# Shaping a minibinder against the VHS domain of GGA2

A tryptophan, with a histidine a turn to either side, marked the helical site studied here on the VHS domain of the human trafficking adaptor GGA2. Every structure and outcome below was computed, and none was confirmed by experiment.

Target sequence: ATDPSMSEQDWSAIQNFCEQVNTDPNGPTHAPWLLAHKIQSPQEKEALYALTVLEMCMNHCGEKFHSEVAKFRFLNELIKVLSPKYLGSWATGKVKGRVIEILFSWTVWFPEDIKIRDAYQMLKKQGIIKQ

Starting binder, 65 residues: FLKLFIMLLLIVFGMENVEEIKKKFSEEYYEKVYKEALEYEKKDDEEEKKYLFYSIFGEEYKKKN

Modelled complex:
């Protein structure tokens, strides 16, 4: 666990969610929106937990989930959290930082996902991400 | 859809508090999120690429394409 506030029960629940996404025929199709919905929550705690779930699912769910996350329709929902035009004016720095951290890690660990790289580079070009 | 939604809600509230979820979870809320998911899942990714450039970063990116 990377978050000391997470209990063993929290990690078990996240693992169960990932497994359900993999076993439901439409799980990979539905899960990205569900995660985006809670990531965009005005409640910092909800957004941070949802980002952790997203990270776990990207690492532990199958290729169908991965392909859905590596689309602009999903990436746009994350980027809205960073954009002052949208959610960036009220999203906390902690939530924004987690989004950036996750996106960067994906460019490193999944370099073949061109859309993720494009989105990250655009954020860098606009000065939203310092790299 | 419903099962995944409930599971996620339990995680993000940071608790095993099903009763609190029941109080916040309404048919209206569920239907809203479900309809939003259907609209999300219909989105064309080529149009979403333009949306990223146009709406998030303004017209500057629209001109580049």
């Amino acid at each position: 666990a990377t978050d000391p506030s997470m209990s063993e029960q929290d990690w078990s629940a996240i693992q169960n969610f990932c497994e359900q996404v993999n076993t439901d025929p439409n799980g990979p199709t539905h899960a990205p929106w569900l995660l985006a919905h809670k990531i965009q929550s005005p409640q910092e705690k909800e957004a941070l937990y949802a980002l952790t779930v997203l990270e776990m699912c990207m690492n532990h769910c199958g290729e169908k989930f991965h392909s859905e996350v590596a689309k602009f329709r999903f990436l746009n929902e994350l980027i809205k959290v960073l954009s002052p035009k949208y959610l960036g004016s009220w999203a906390t720095g902690k939530v924004k930082g987690r989004v950036i951290e996750i996106l960067f890690s994906w460019t490193v660990w999944f370099p073949e996902d061109i859309k993720i790289r494009d989105a990250y580079q655009m954020l860098k070009k606009q000065g939203i991400i310092k790299q | 859809f419903l099962k995944l939604f409930i599971m996620l809600l339990l995680i993000v509230f940071g608790m095993e508090n099903v009763e609190e979820i029941k109080k916040k979870f309404s048919e209206e809320y569920y239907e809203k999120v479900y309809k939003e998911a259907l609209e999300y899942e219909k989105k064309d990714d080529e149009e979403e690429k333009k949306y990223l450039f146009y709406s998030i970063f303004g017209e500057e990116y629209k001109k580049k394409n």

The binder's helix 1 lay across the target's Phe17, Leu34 and Val53, helix 3 covered Trp33, and helix 4 ran from Phe72 toward Met122. Each candidate was made by editing the best binder so far, the working design, and was compared with it.

## Candidate 1: L52M and S55G

Introducing L52M and S55G in helix 4 improved predicted binding. The flexible methionine kept the leucine's contacts, including the target's Phe72, Ile79 and Met122, and added Leu75. Gly55 lost a backbone hydrogen bond to target Lys85, while binder Phe57 gained target Ser83 and Pro84. The helix may have settled better, though neither edit could be credited alone. This became the working design.

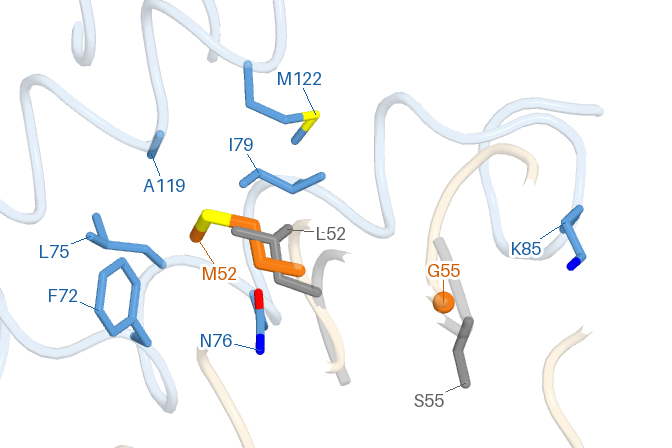
L52M and S55G near target Phe72, Leu75, Lys85 and Met122, with old side chains gray, new ones orange and target residues blue. In every panel, a dashed line is a polar contact in that particular model; the description keeps to bonds found in a majority of the models.

## Candidate 2: K43Y and Y51I

The model estimated that K43Y, in the loop before helix 4, and Y51I, within that helix, diminished binding. Tyr43 still held target Arg73 but, being neutral, lost the salt bridge to Glu77. Ile51 gave up packing on target Lys80 and a hydrogen bond to Tyr86. Either loss could have mattered, and the pair was dropped.

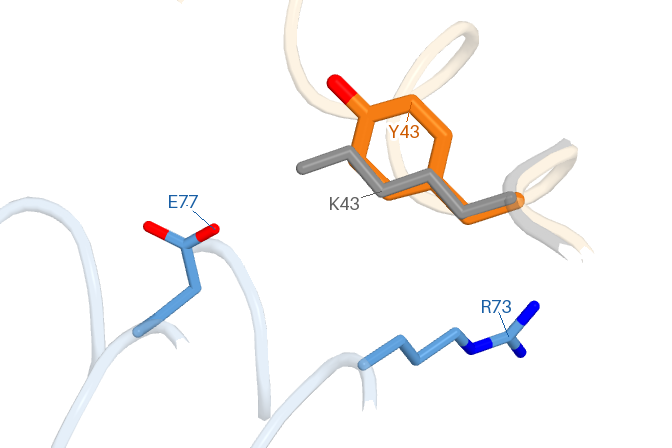
K43Y beside target Arg73 and Glu77.

## Candidate 3: M52I

With M52I, predicted affinity was similar to the working design's. The shorter, branched isoleucine kept every target contact except Leu75, which suggested that reaching this residue mattered little. Methionine stayed.

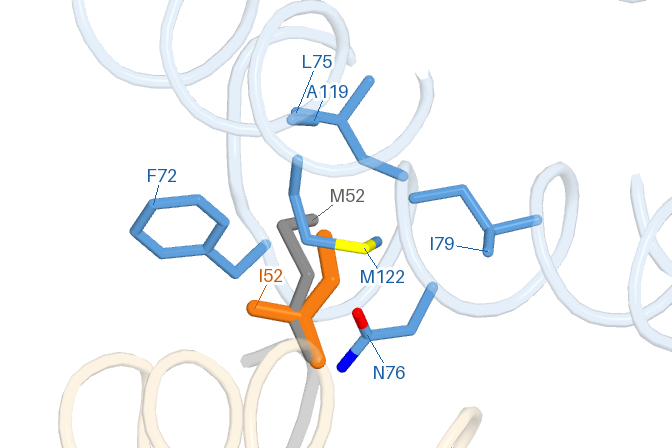
M52I among target Phe72, Leu75, Ile79 and Met122.

## Candidate 4: E48A and M52G

Introducing E48A and M52G in helix 4 brought no real shift in predicted binding. Ala48 lost the side-chain hydrogen bond to target Asn76 but kept the backbone one, along with packing on Phe72 and Arg73. Gly52 gave up nearly all the methionine's packing, so even this well-connected side chain seemed dispensable. Neither edit was kept.

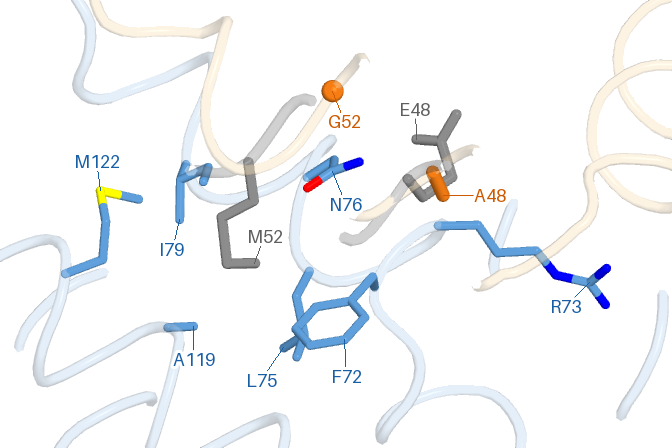
E48A and M52G near target Phe72, Arg73, Asn76 and Met122.

## Candidate 5: F5H and E16W

By the model's estimate, F5H in helix 1 and E16W in the following loop left binding about the same. The more polar histidine stayed on target Leu34 but lost His37. Trp16, like the glutamate, only grazed target Gln9, so its bulk found little use. Both were set aside.

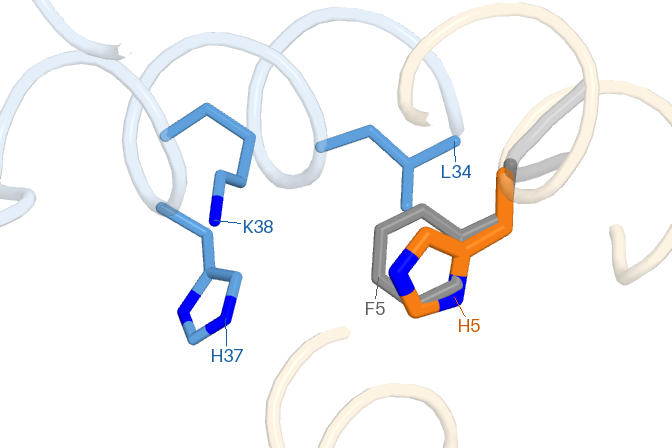
F5H near target Leu34, His37 and Lys38.

## Candidate 6: L8M and E48K

For L8M in helix 1 with E48K in helix 4, predicted affinity was lower. Met8 lost target Leu34 and Val53, perhaps filling that hydrophobic patch less well than branched leucine. Lys48 lost both hydrogen bonds to target Asn76 and most of its packing, possibly repelled by Arg73. Their effects could not be separated, and both were dropped.

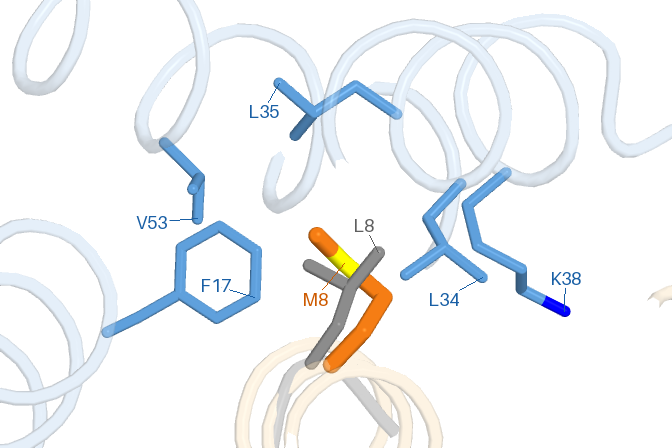
L8M among target Phe17, Leu34, Leu35, Lys38 and Val53.

## Candidate 7: F5M and F53S

Introducing F5M in helix 1 and F53S in helix 4 barely moved predicted binding. Met5 kept target Leu34 and lost His37, as histidine had, while little Ser53 no longer reached target Met122. Neither aromatic ring appeared essential, and the working design stood.

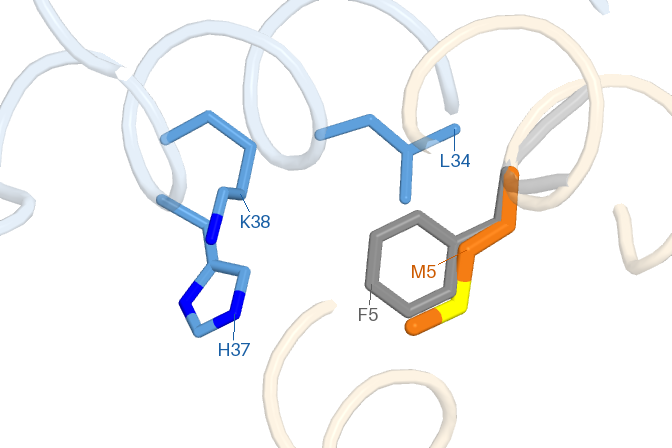
F5M near target Leu34, His37 and Lys38.

## Candidate 8: F13L and D45N

The model estimated that F13L in helix 1 and D45N in helix 4 greatly diminished binding. It could not place this binder reliably, so there were no new contacts to read. Phe13 had touched only target Glu46, whereas Asp45 had hydrogen-bonded to the backbone of target Phe72 and Arg73 and formed a salt bridge with Lys115. The lost charge was thus the likelier cause, though unproven. The pair was discarded.

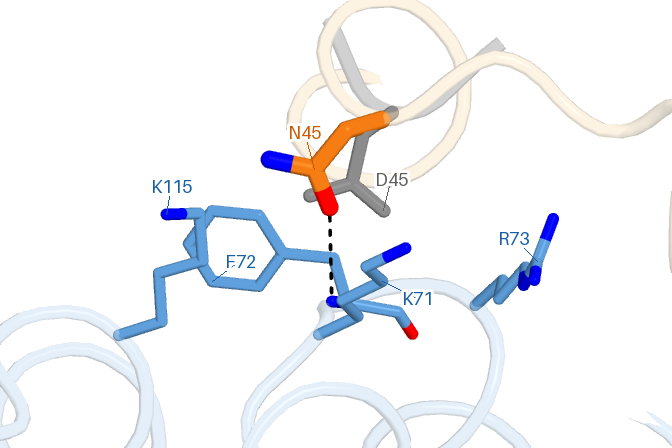
D45N with target Lys71, Phe72, Arg73 and Lys115.

## Candidate 9: Y51D

With Y51D, predicted affinity was similar, although the short aspartate lost target Lys80 and Tyr86 and only brushed Asn76. The tyrosine was retained but seemed to contribute little, which shifted suspicion in candidate 2 toward K43Y.

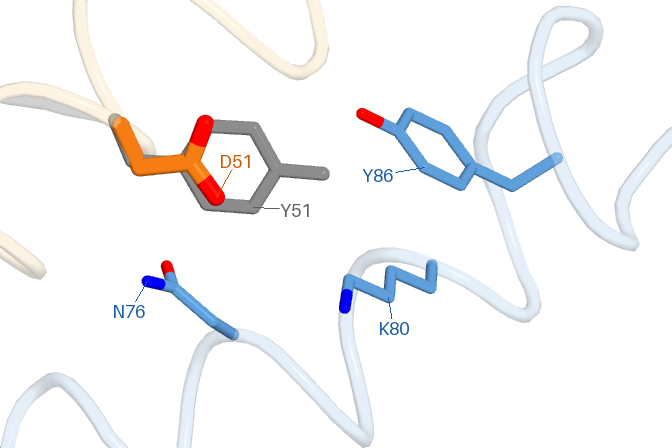
Y51D near target Asn76, Lys80 and Tyr86.

## Candidate 10: V12F and D45S

Introducing V12F in helix 1 and D45S in helix 4 produced a decline in predicted binding. Phe12 kept target Glu46, Tyr49 and Ala50 and added Lys38, but its bulk may have displaced the helix, since binder Leu8 lost target Val53. Short, neutral Ser45 lost the aspartate's hydrogen bonds and salt bridge. Neither edit was kept.

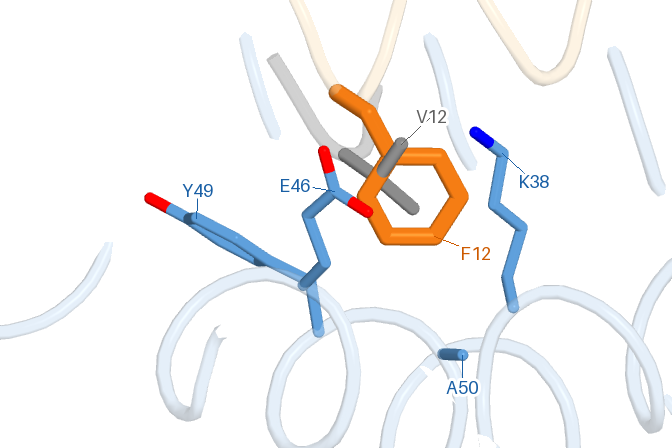
V12F among target Lys38, Glu46, Tyr49 and Ala50.

## Candidate 11: F57D

The model estimated little change in binding from F57D in helix 4. The phenylalanine had lain against a broad target patch including Ile79, Met122, Leu123 and Ile128, while the aspartate only skimmed Lys85. A new backbone hydrogen bond from binder Gly55 to target Ser83 may have compensated in part. Phenylalanine stayed.

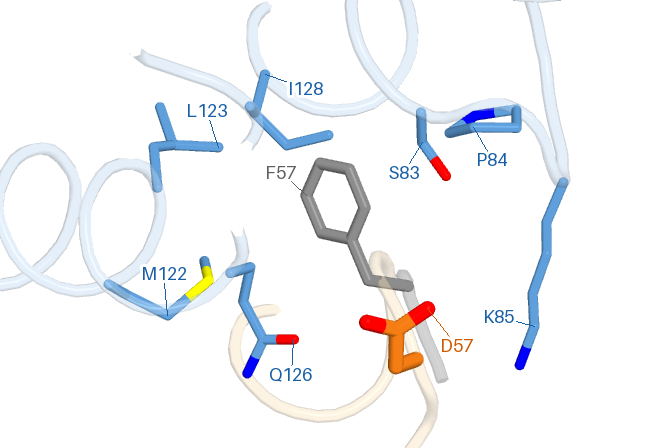
F57D near target Lys85, Met122, Leu123 and Ile128.

## Candidate 12: D45E and F57N

For D45E with F57N, predicted affinity was again similar. Asn57 shed the ring's packing, as aspartate had. Glu45, though longer, preserved the hydrogen bonds to the target backbone and the salt bridge to Lys115, consistent with a need for a carboxylate here. The working design was unchanged.

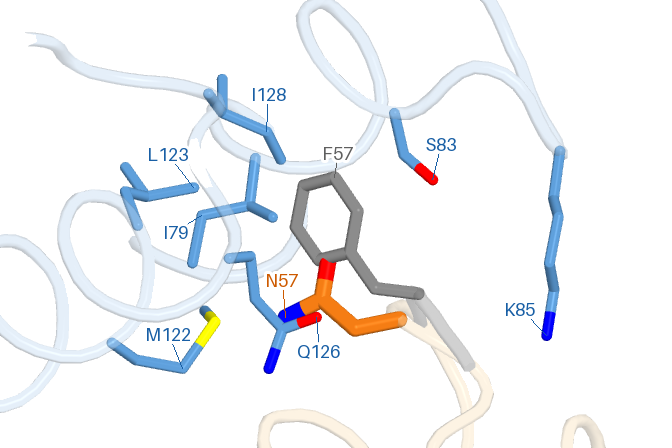
F57N near target Ile79, Ser83, Met122 and Ile128.

## Candidate 13: I56Q

Introducing I56Q in helix 4 gave no clear shift in predicted binding. The polar glutamine kept target Tyr86 but lost Asn76, Ile79 and a backbone hydrogen bond to Ser83. This end of the helix again looked permissive, and the edit was not kept.

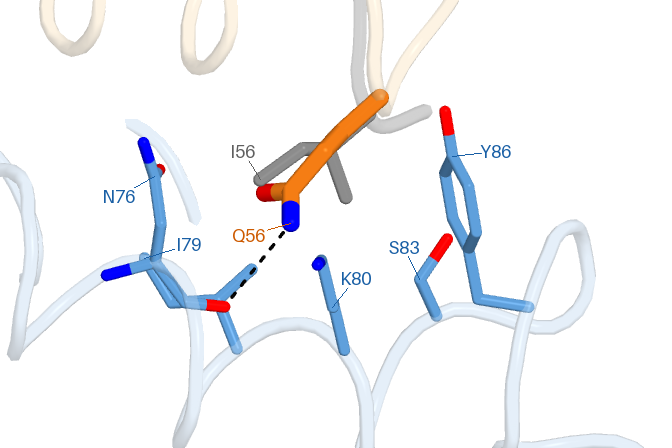
I56Q near target Asn76, Ile79, Ser83 and Tyr86.

## Candidate 14: F1A and F13E

The model estimated that F1A at the N-terminus and F13E in helix 1 greatly boosted binding. Ala1 kept target His30 and lost Leu34, while Glu13 sat against target Glu46 despite their like charges. These contacts did not explain the gain. Removing two bulky rings may have let the helix seat better, as binder Phe5 and Val12 both picked up target Lys38. The pair was carried into the working design.

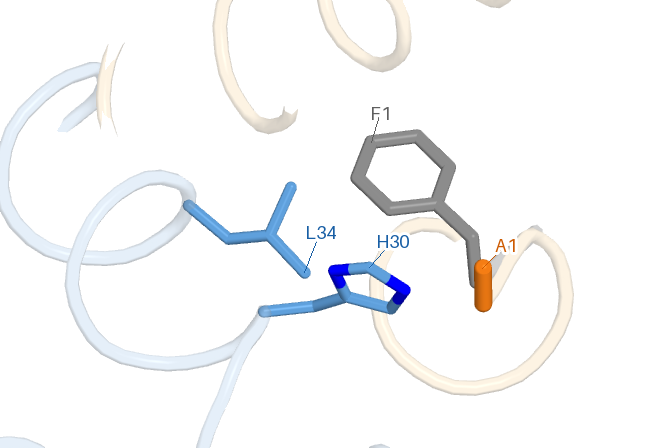
F1A beside target His30 and Leu34.

## Candidate 15: V18P

With V18P in helix 2, predicted affinity was higher. Neither residue made lasting contact with the target, so any effect was presumably indirect, perhaps through proline stiffening the binder's backbone. The edit joined the working design.

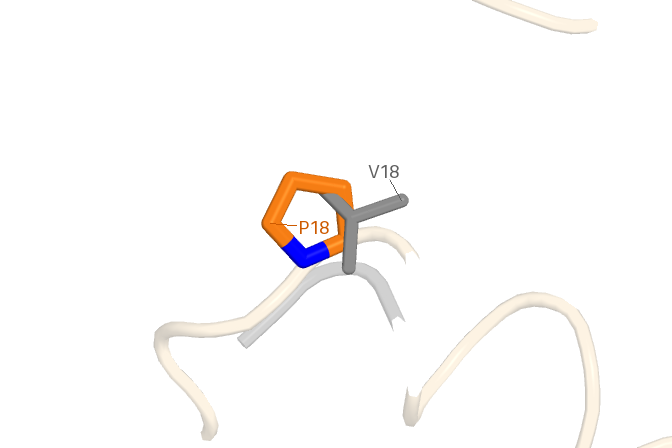
V18P, with no target residue close enough to be drawn.

## Candidate 16: K49W

Introducing K49W in helix 4 brought a steep decline in predicted binding. Tryptophan packed on target Phe72 just as lysine had, so the local contacts offered no explanation. Its bulk may have shifted the whole binder, since distant Ala1, Lys3 and Leu4 lost target His30, Gln20 and Phe17, respectively, while other contacts formed nearby. Lysine stayed.

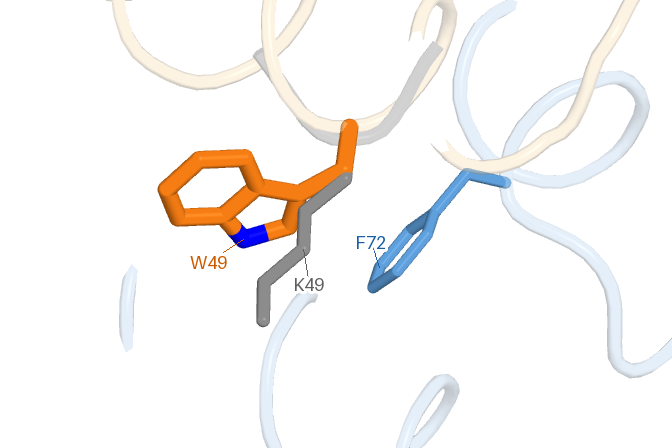
K49W beside target Phe72.

## Candidate 17: V12N and Y40W

The model estimated that V12N in helix 1 and Y40W in helix 3 sharply diminished binding. Polar Asn12 abandoned target Tyr49 and Ala50. The larger Trp40 stayed on target Trp33 but lost Pro32, and its hydrogen bond moved from the backbone of Phe74 to that of Arg73. Either edit could have done the damage, and both were dropped.

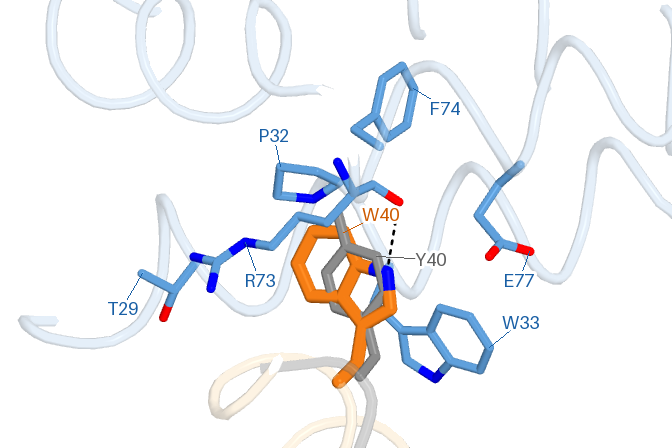
Y40W among target Pro32, Trp33, Arg73 and Phe74.

## Candidate 18: K43R

With K43R, predicted affinity was far lower. Arginine kept the hydrogen bond to target Arg73 and the salt bridge to Glu77, so the local contacts did not account for the drop. The broader guanidinium group may have disturbed the overall fit, as binder Phe5 lost target His37 and Lys38. Lysine was retained.

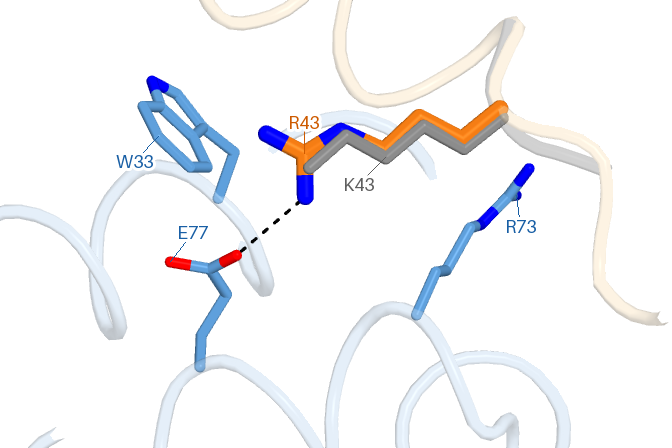
K43R near target Trp33, Arg73 and Glu77.

## What this target wants from a binder

The best design was candidate 15, which carried F1A, F13E, V18P, L52M and S55G. It had a confidently modelled interface and was predicted to bind far better than the starting binder.

Final sequence: ALKLFIMLLLIVEGMENPEEIKKKFSEEYYEKVYKEALEYEKKDDEEEKKYMFYGIFGEEYKKKN

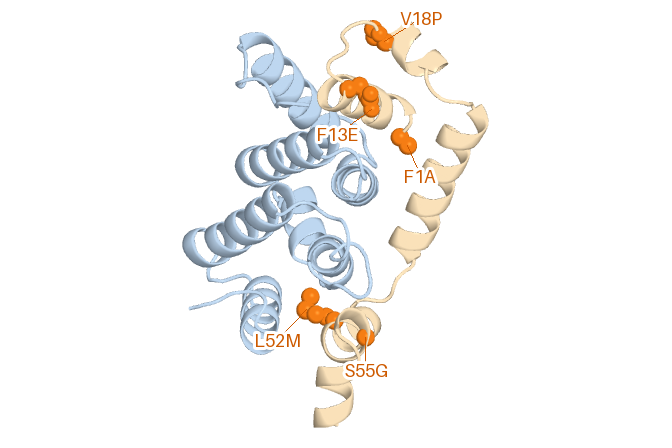
The final complex, with the target pale blue, the binder pale orange and side chains that differ from the start as orange spheres.

The predictions favored an aliphatic face on binder helix 1, with Leu8 against target Phe17, Leu34 and Val53, and compact Val12 against Tyr49 and Ala50. Binder Leu4, Met7 and Ile11 completed that face but were never varied. Around target Trp33, Phe72 and Arg73, they favored binder Tyr40, Lys43 to pair with target Glu77, and an acid at binder position 45 to meet target Lys115. The evidence for positions 8, 12, 40 and 45 came only from paired edits.

The predictions also favored binder Ala1 together with Glu13, and Pro18 away from the interface. Binder positions 5, 51, 52, 53, 56 and 57 tolerated substitution despite their contacts. The clearest things to avoid were tryptophan at 49 and arginine at 43, followed less certainly by tyrosine at 43, a neutral residue at 45, lysine at 48, methionine at 8, tryptophan at 40, and a bulky or polar side chain at 12.